Scientist: A glutamate on the target sits between two of the binder's arginines, beside a patch of leucines and methionine. The target is a pyridoxamine 5'-phosphate oxidase N-terminal domain-containing protein from a Betaproteobacteria bacterium.

Target sequence: MKEPSAARAAELLRRCKVAALGTVHHGAPSVSMVPYAIIEDPLAFVVLVSTLSAHTKEMLEDPNVALMIMEPETGTKPPHTLARVSMQGRAEPISQGDPRFGAARAAYSARFPDMVGLFELGDFTLFAIAPATVRVIAGFAQAASITPASIARSVRHAGQ

Starting 63-residue minibinder: SAPAGETPEERAERERLLKLLRRLLRPFAPPEEIEALADEFVQAPDAREAYKRIAHRVVKDYH

Here is the predicted structure of the unmutated complex.
Amino acid sequence: MKEPSAARAAELLRRCKVAALGTVHHGAPSVSMVPYAIIEDPLAFVVLVSTLSAHTKEMLEDPNVALMIMEPETGTKPPHTLARVSMQGRAEPISQGDPRFGAARAAYSARFPDMVGLFELGDFTLFAIAPATVRVIAGFAQAASITPASIARSVRHAGQ
Amino acid sequence: SAPAGETPEERAERERLLKLLRRLLRPFAPPEEIEALADEFVQAPDAREAYKRIAHRVVKDYH
């Protein structure tokens, strides 16, 4: 039951390249768009963000974030049927000394090869967003809450 | 062309950064603007400084 939803979620997360990012500043929410990559063991969503942007400053002050990944809206199906994954999680910066840095840089560069030059700028920082709660809507009447462990397993299977 | 007195290592780094710069600018600028920015980069005496300055000018909308 939840395993088909986790597999659908994992496929979507692997296929899609952009997320809506929710950040908080003194109780006020903001939403922005971020490209993302995936690292595993443990599962995290990797974003490369400017130190000058509002969402970067907000994540440094308050690591509580949300992500929403949705299939592309093409106008051909009812909006409530669009497959999507929503999650709450925590964001932390990945410095060059972090043991995850190599994997995070490699994953981001593989997904966005034209953007590798951002790493030469010095004012872009990798963040890892670790999911805490995951909600999947896979289509009509197909909504489920999924544990981080279950989605991590399904993401690993989809990457094989 | 390359600054006078440039070592082979400095030229290789300039060529590497130019390739990265062209690739980075491609989604953000038309070909004629990329050409102009590449020319600005090649003329600069400090390749790394020029790379950061030119790239930041174009990609700041990532904020």

Colleague: That glutamate is E120, salt-bridged to binder R16 on helix 1 and R48 on helix 3. Every structure and binding effect we discuss is computed, not measured.

Scientist: Each round builds on the best design so far, the baseline. True or false: Y51L would outperform the starting design.

Colleague: False, it is predicted to do far worse. On helix 3, Y51 hydrogen-bonds to the backbone of target G117 and lies against G117, E120 and L121. Leucine has neither ring nor hydroxyl, which may be why the variant cannot be placed reliably.

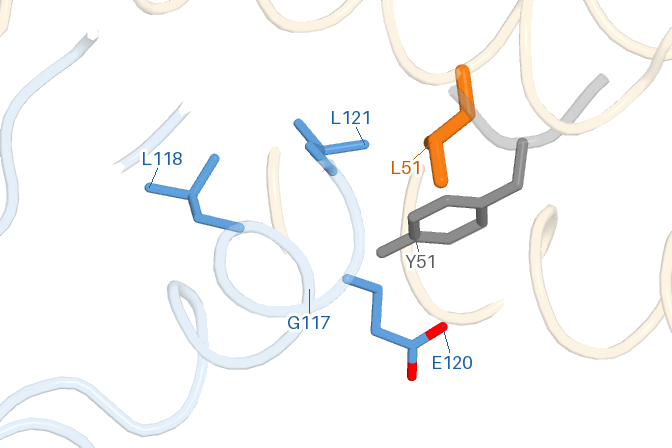
Y51L near target G117, E120 and L121, with the old side chain gray, the new one orange and target residues blue. Each close-up shows one of several predicted models, with close polar atoms joined by dashes; the text counts only contacts that most of the models share.

Scientist: If R48H+A55R were made, would binding suffer?

Colleague: Yes, predicted binding falls sharply, with no dependable docking. Histidine is shorter and mostly uncharged, a poor replacement in the bridge to target E120. Arginine puts bulk and charge where A55 meets target L121. Either could be responsible.

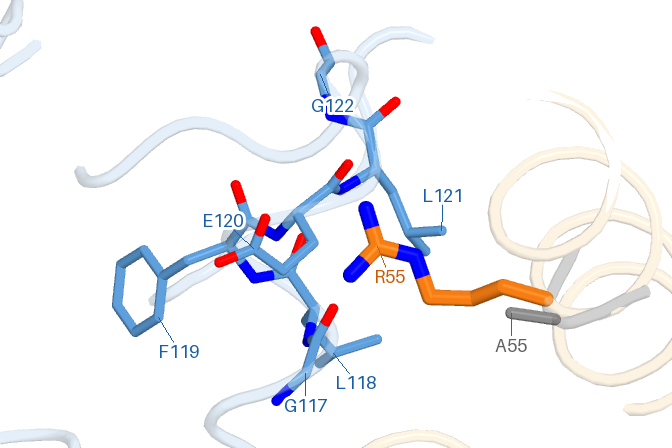
A55R overlaid on the earlier pose, near target L118 and L121.

Scientist: Give me a call on K52E+V59I: keep, cut, or indifferent?

Colleague: Keep; modelled binding improves, making this the baseline. Binder E52 retains lysine's contact with target L121 and adds a hydrogen bond to the G122 backbone, despite the like charge of D123 nearby. Farther along helix 3, isoleucine offers target F124 a little more hydrocarbon than valine does. The credit can't be divided.

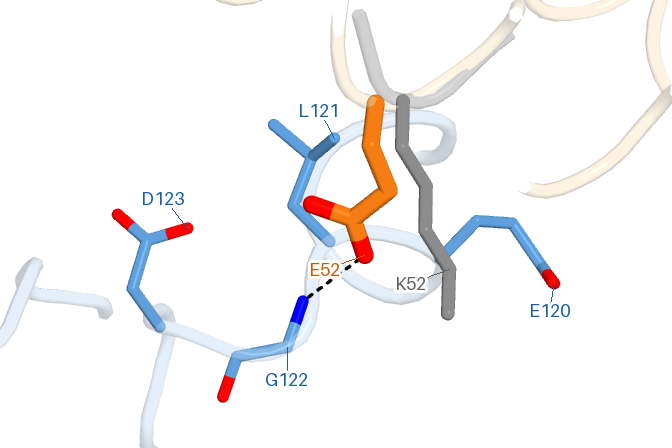
K52E beside target L121, G122 and D123.

Scientist: Is binding diminished in the H63L variant?

Colleague: No, the prediction is enhanced binding, so it joins the baseline. The binder's terminal histidine only grazes target S50, S53 and F124. Leucine settles against target L52 and F124, and its backbone hydrogen-bonds to S53. A nonpolar residue seems to suit those greasy neighbours.

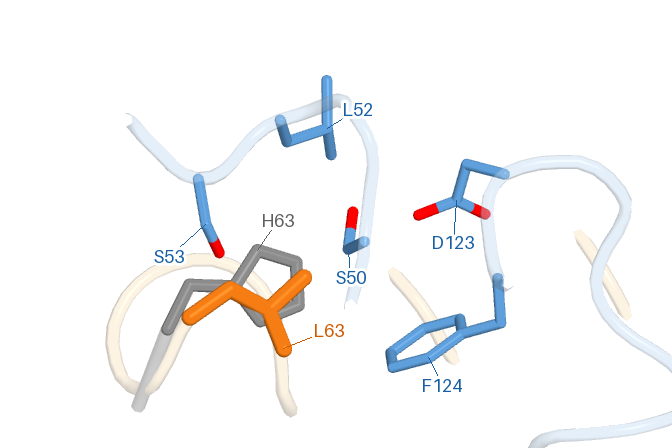
H63L among target L52, S53 and F124.

Scientist: Should R23Y+L24V be avoided?

Colleague: Yes, predicted binding drops steeply and the binder's position becomes uncertain. On helix 1, R23 forms a salt bridge with target D114, while L24 covers M115 and L118. Tyrosine gives up the charge, and valine may be too short for the hydrophobic patch.

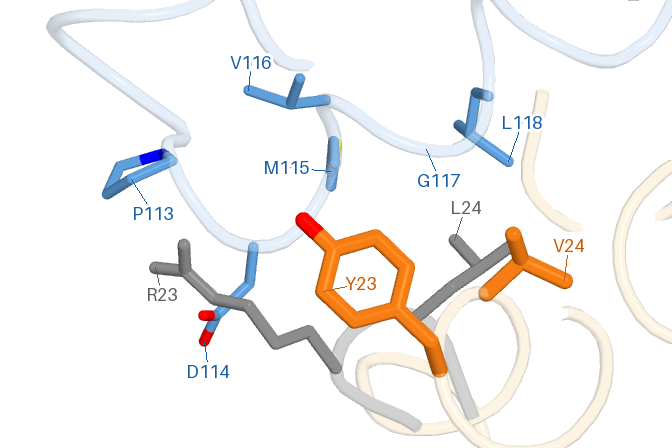
R23Y+L24V near target D114, M115 and L118.

Scientist: Would you keep L24R+H56N or drop it?

Colleague: Drop it; it is expected to bind far worse, and no credible complex emerges. Arginine brings charge to target M115 and L118, where leucine's hydrocarbon fits. On helix 3, H56 touches target L121 and hydrogen-bonds to D123, contacts the smaller asparagine might miss.

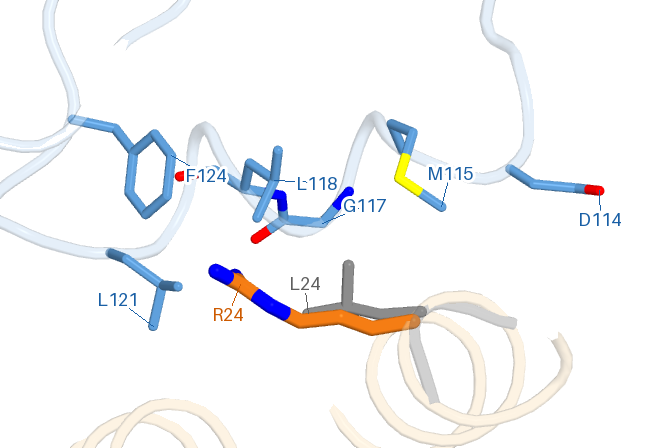
L24R overlaid on the earlier pose, near target M115 and L118.

Scientist: True or false: A55Q would outperform the baseline.

Colleague: False, the prediction is far poorer, without a trustworthy pose. This substitution stands alone, so position 55 itself matters. Alanine sits against target L121, and I infer there is little room for a long polar side chain, which also fits the arginine result.

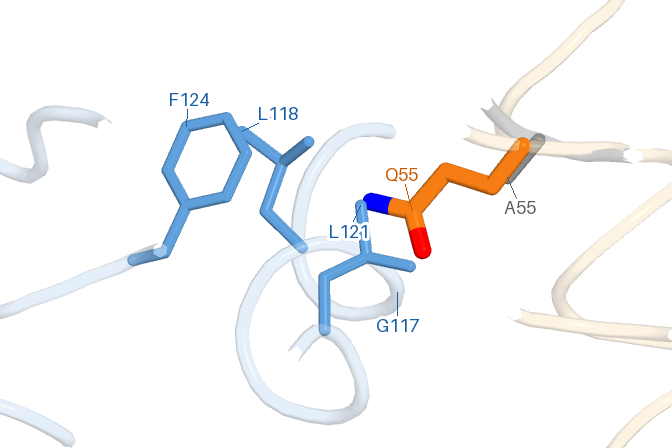
A55Q overlaid on the earlier pose, near target L118 and L121.

Scientist: If R23A were made, would binding suffer?

Colleague: No, it is predicted to hold about steady, and the baseline stays. Alanine hardly reaches target D114, so the salt bridge goes, as does binder L63's backbone bond to target S53. Both look dispensable. That shifts suspicion in R23Y+L24V toward valine, though tyrosine's bulk isn't cleared.

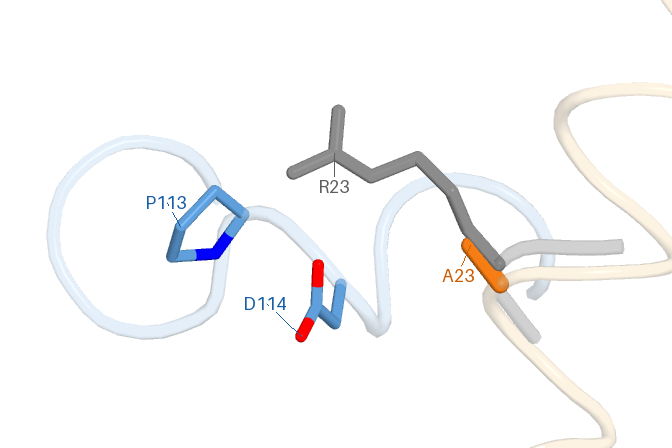
R23A beside target P113 and D114.

Scientist: Your call on Y51H: keep, cut, or indifferent?

Colleague: Cut; computed binding is much worse, and the docking is unreliable. Histidine keeps a ring, but a smaller, more polar one. Together with Y51L, this suggests the site needs tyrosine's reach to the target G117 backbone and its broad face against E120 and L121.

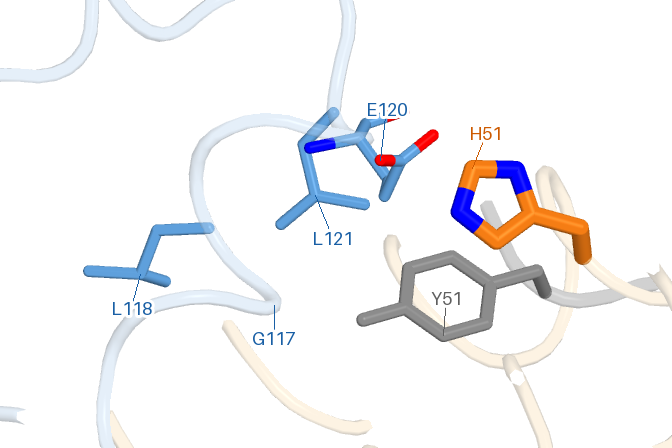
Y51H overlaid on the earlier pose, near target G117, E120 and L121.

Scientist: Is binding diminished with R23T+H56W?

Colleague: Yes, greatly, in the prediction. Threonine touches target D114 without the salt bridge. Tryptophan spreads across target L52, L121, D123 and F124 but loses histidine's hydrogen bond to D123. Elsewhere, binder L17 leaves target E120, L20 leaves G117, and E52 loses its bond to G122. Since position 23 tolerates alanine, I suspect the bulky tryptophan shifts the binder.

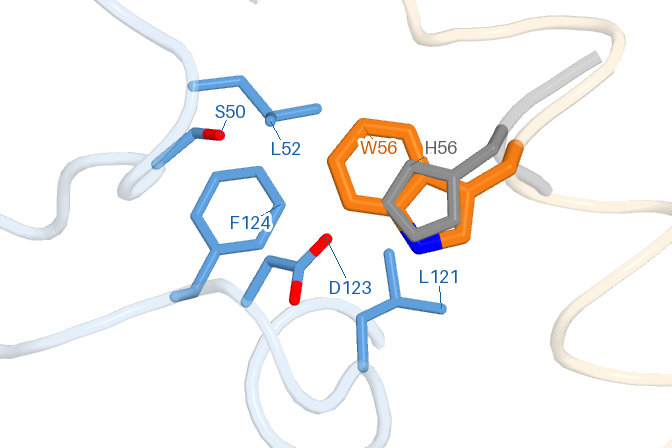
H56W among target L52, L121, D123 and F124.

Scientist: Should L63F be avoided?

Colleague: Not necessarily; it is modelled as roughly neutral, so leucine stays. Phenylalanine keeps target F124 and reaches L118, but gives up L52 and the backbone bond to S53. It seems to trade one hydrophobic contact for another.

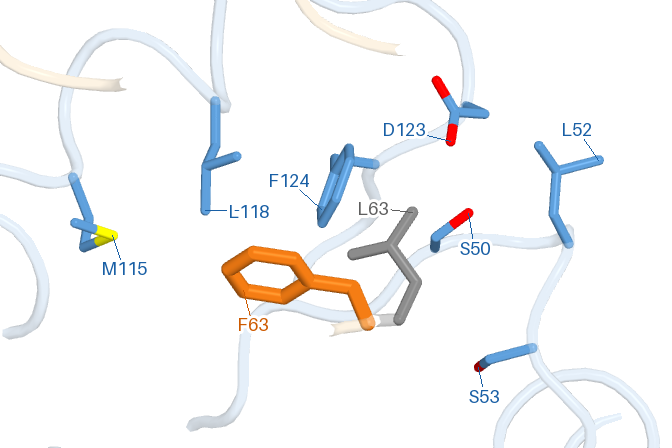
L63F near target L52, L118 and F124.

Scientist: Would you keep or drop L20Y+L24P?

Colleague: Drop it; predicted binding suffers badly, with no well-defined placement. Binder L20 lies against target G117 and E120, where tyrosine may be too large. Proline removes the leucine covering target M115 and L118 and probably disrupts helix 1.

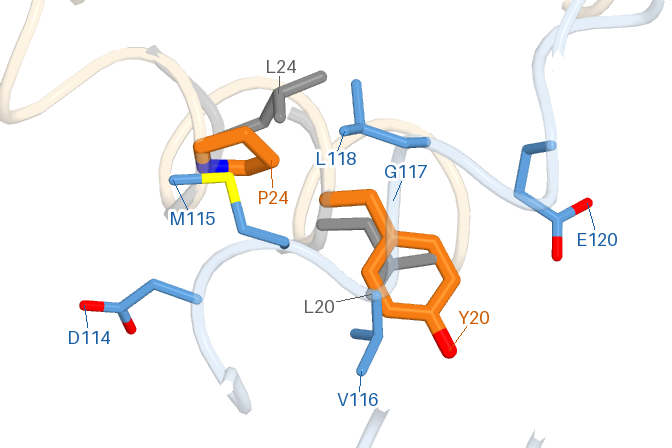
L20Y+L24P near target M115, G117, L118 and E120.

Scientist: True or false: L17R+A55R would outperform the baseline.

Colleague: False, it is expected to fall far short, and its binding position is unresolved. Binder L17 touches target E120, so arginine might seem complementary. But A55R again puts a long side chain against target L121, which could explain the loss and mask whatever L17R does.

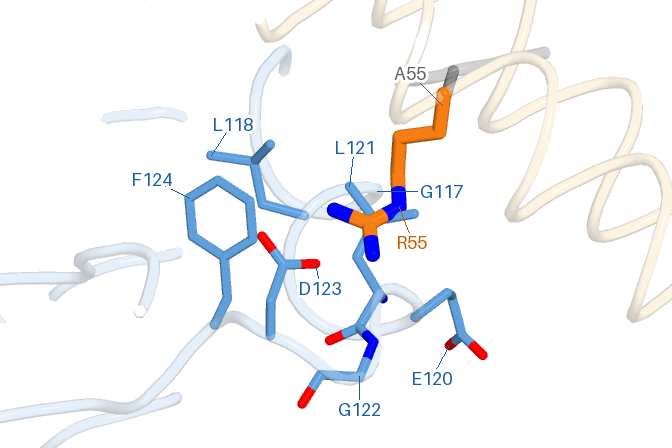
A55R overlaid on the earlier pose, near target E120 and L121.

Scientist: If R23K+P27Q were made, would binding suffer?

Colleague: No, predicted binding improves, and this becomes the baseline. Lysine rests against target D114 without arginine's salt bridge. Proline only brushes target M115, whereas glutamine contacts both D114 and M115. Binder L24 gains target G117 and F28 gains M115, although L63 loses F124 and its bond to S53. Removing proline may let helix 1 sit closer, but neither substitution is tested alone.

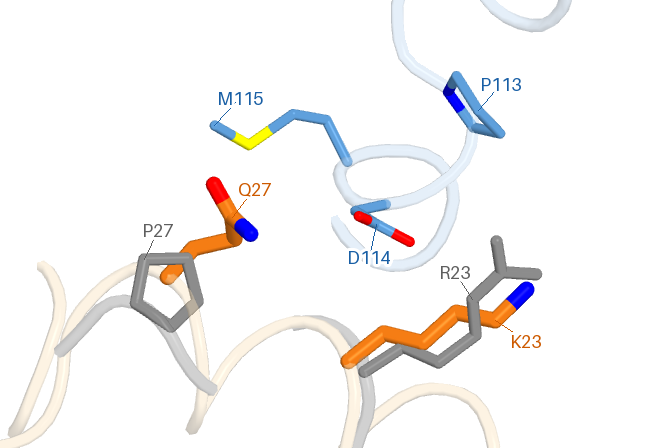
R23K+P27Q beside target D114 and M115.

Scientist: And L17E+E52K: keep, cut, or indifferent?

Colleague: Cut; modelled binding worsens greatly. Unlike leucine, glutamate at 17 makes no lasting target contact, perhaps repelled by E120. Lysine at 52 only skims target E120 and L121, where glutamate sits against L121. Binder E13 also moves away from its like-charged neighbour, target E120, without any sign of rescue.

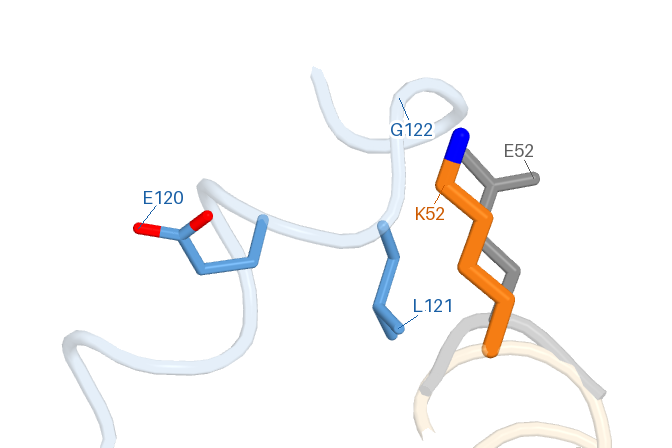
E52K near target E120, L121 and G122.

Scientist: Is binding diminished with L17I+R48W?

Colleague: Yes, the predicted loss is large. Isoleucine doesn't hold leucine's contact with target E120, and tryptophan touches E120 but cannot form a salt bridge. Binder R16 loses its bridge too, and L20 its E120 contact, while L63 regains target F124. Leaving E120 without either arginine is a plausible cause, though isoleucine may contribute.

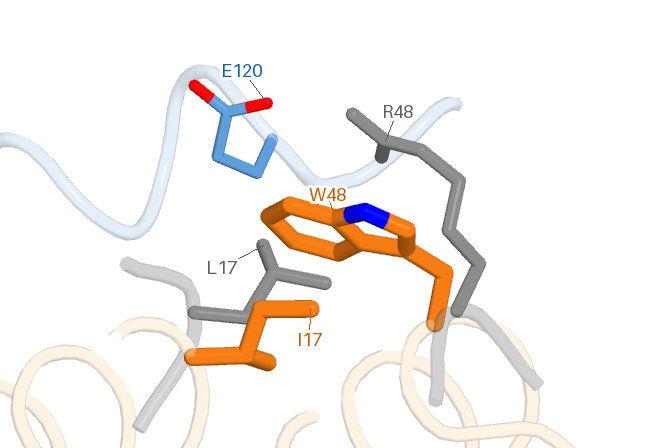
L17I+R48W around target E120.

Scientist: Which design comes out best overall?

Colleague: The one carrying R23K+P27Q+K52E+V59I+H63L, predicted to bind far better than the start, with a confidently modelled interface.

Final sequence: SAPAGETPEERAERERLLKLLRKLLRQFAPPEEIEALADEFVQAPDAREAYERIAHRVIKDYL

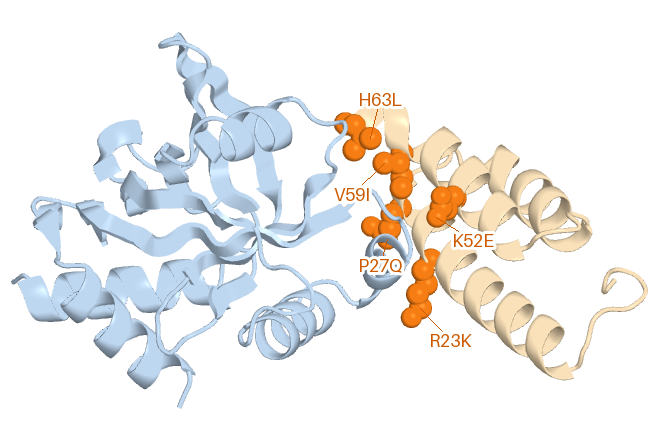
The final complex, with the target pale blue, the binder pale orange and side chains that differ from the start as orange spheres.

Scientist: So what does this target want from a binder?

Colleague: The predictions favor tyrosine at binder position 51, bonded to the target G117 backbone, and a small alanine at 55 against L121. Single substitutions support both directly. Evidence from pairs favors arginine at 48, partnering R16 around target E120; leucines at 17, 20 and 24 along the stretch from M115 to E120; and histidine at 56, bonded to D123.

At the edges, they favor leucine or phenylalanine at binder position 63, glutamine at 27 with lysine at 23, and glutamate at 52 with isoleucine at 59, although I59 makes no clear target contact in the final model. A salt bridge to target D114 appears optional. They argue against smaller replacements for Y51 and long polar side chains at 55 and, less directly, against charge or proline at 24, tryptophan at 56, and stripping target E120 of its positive partners.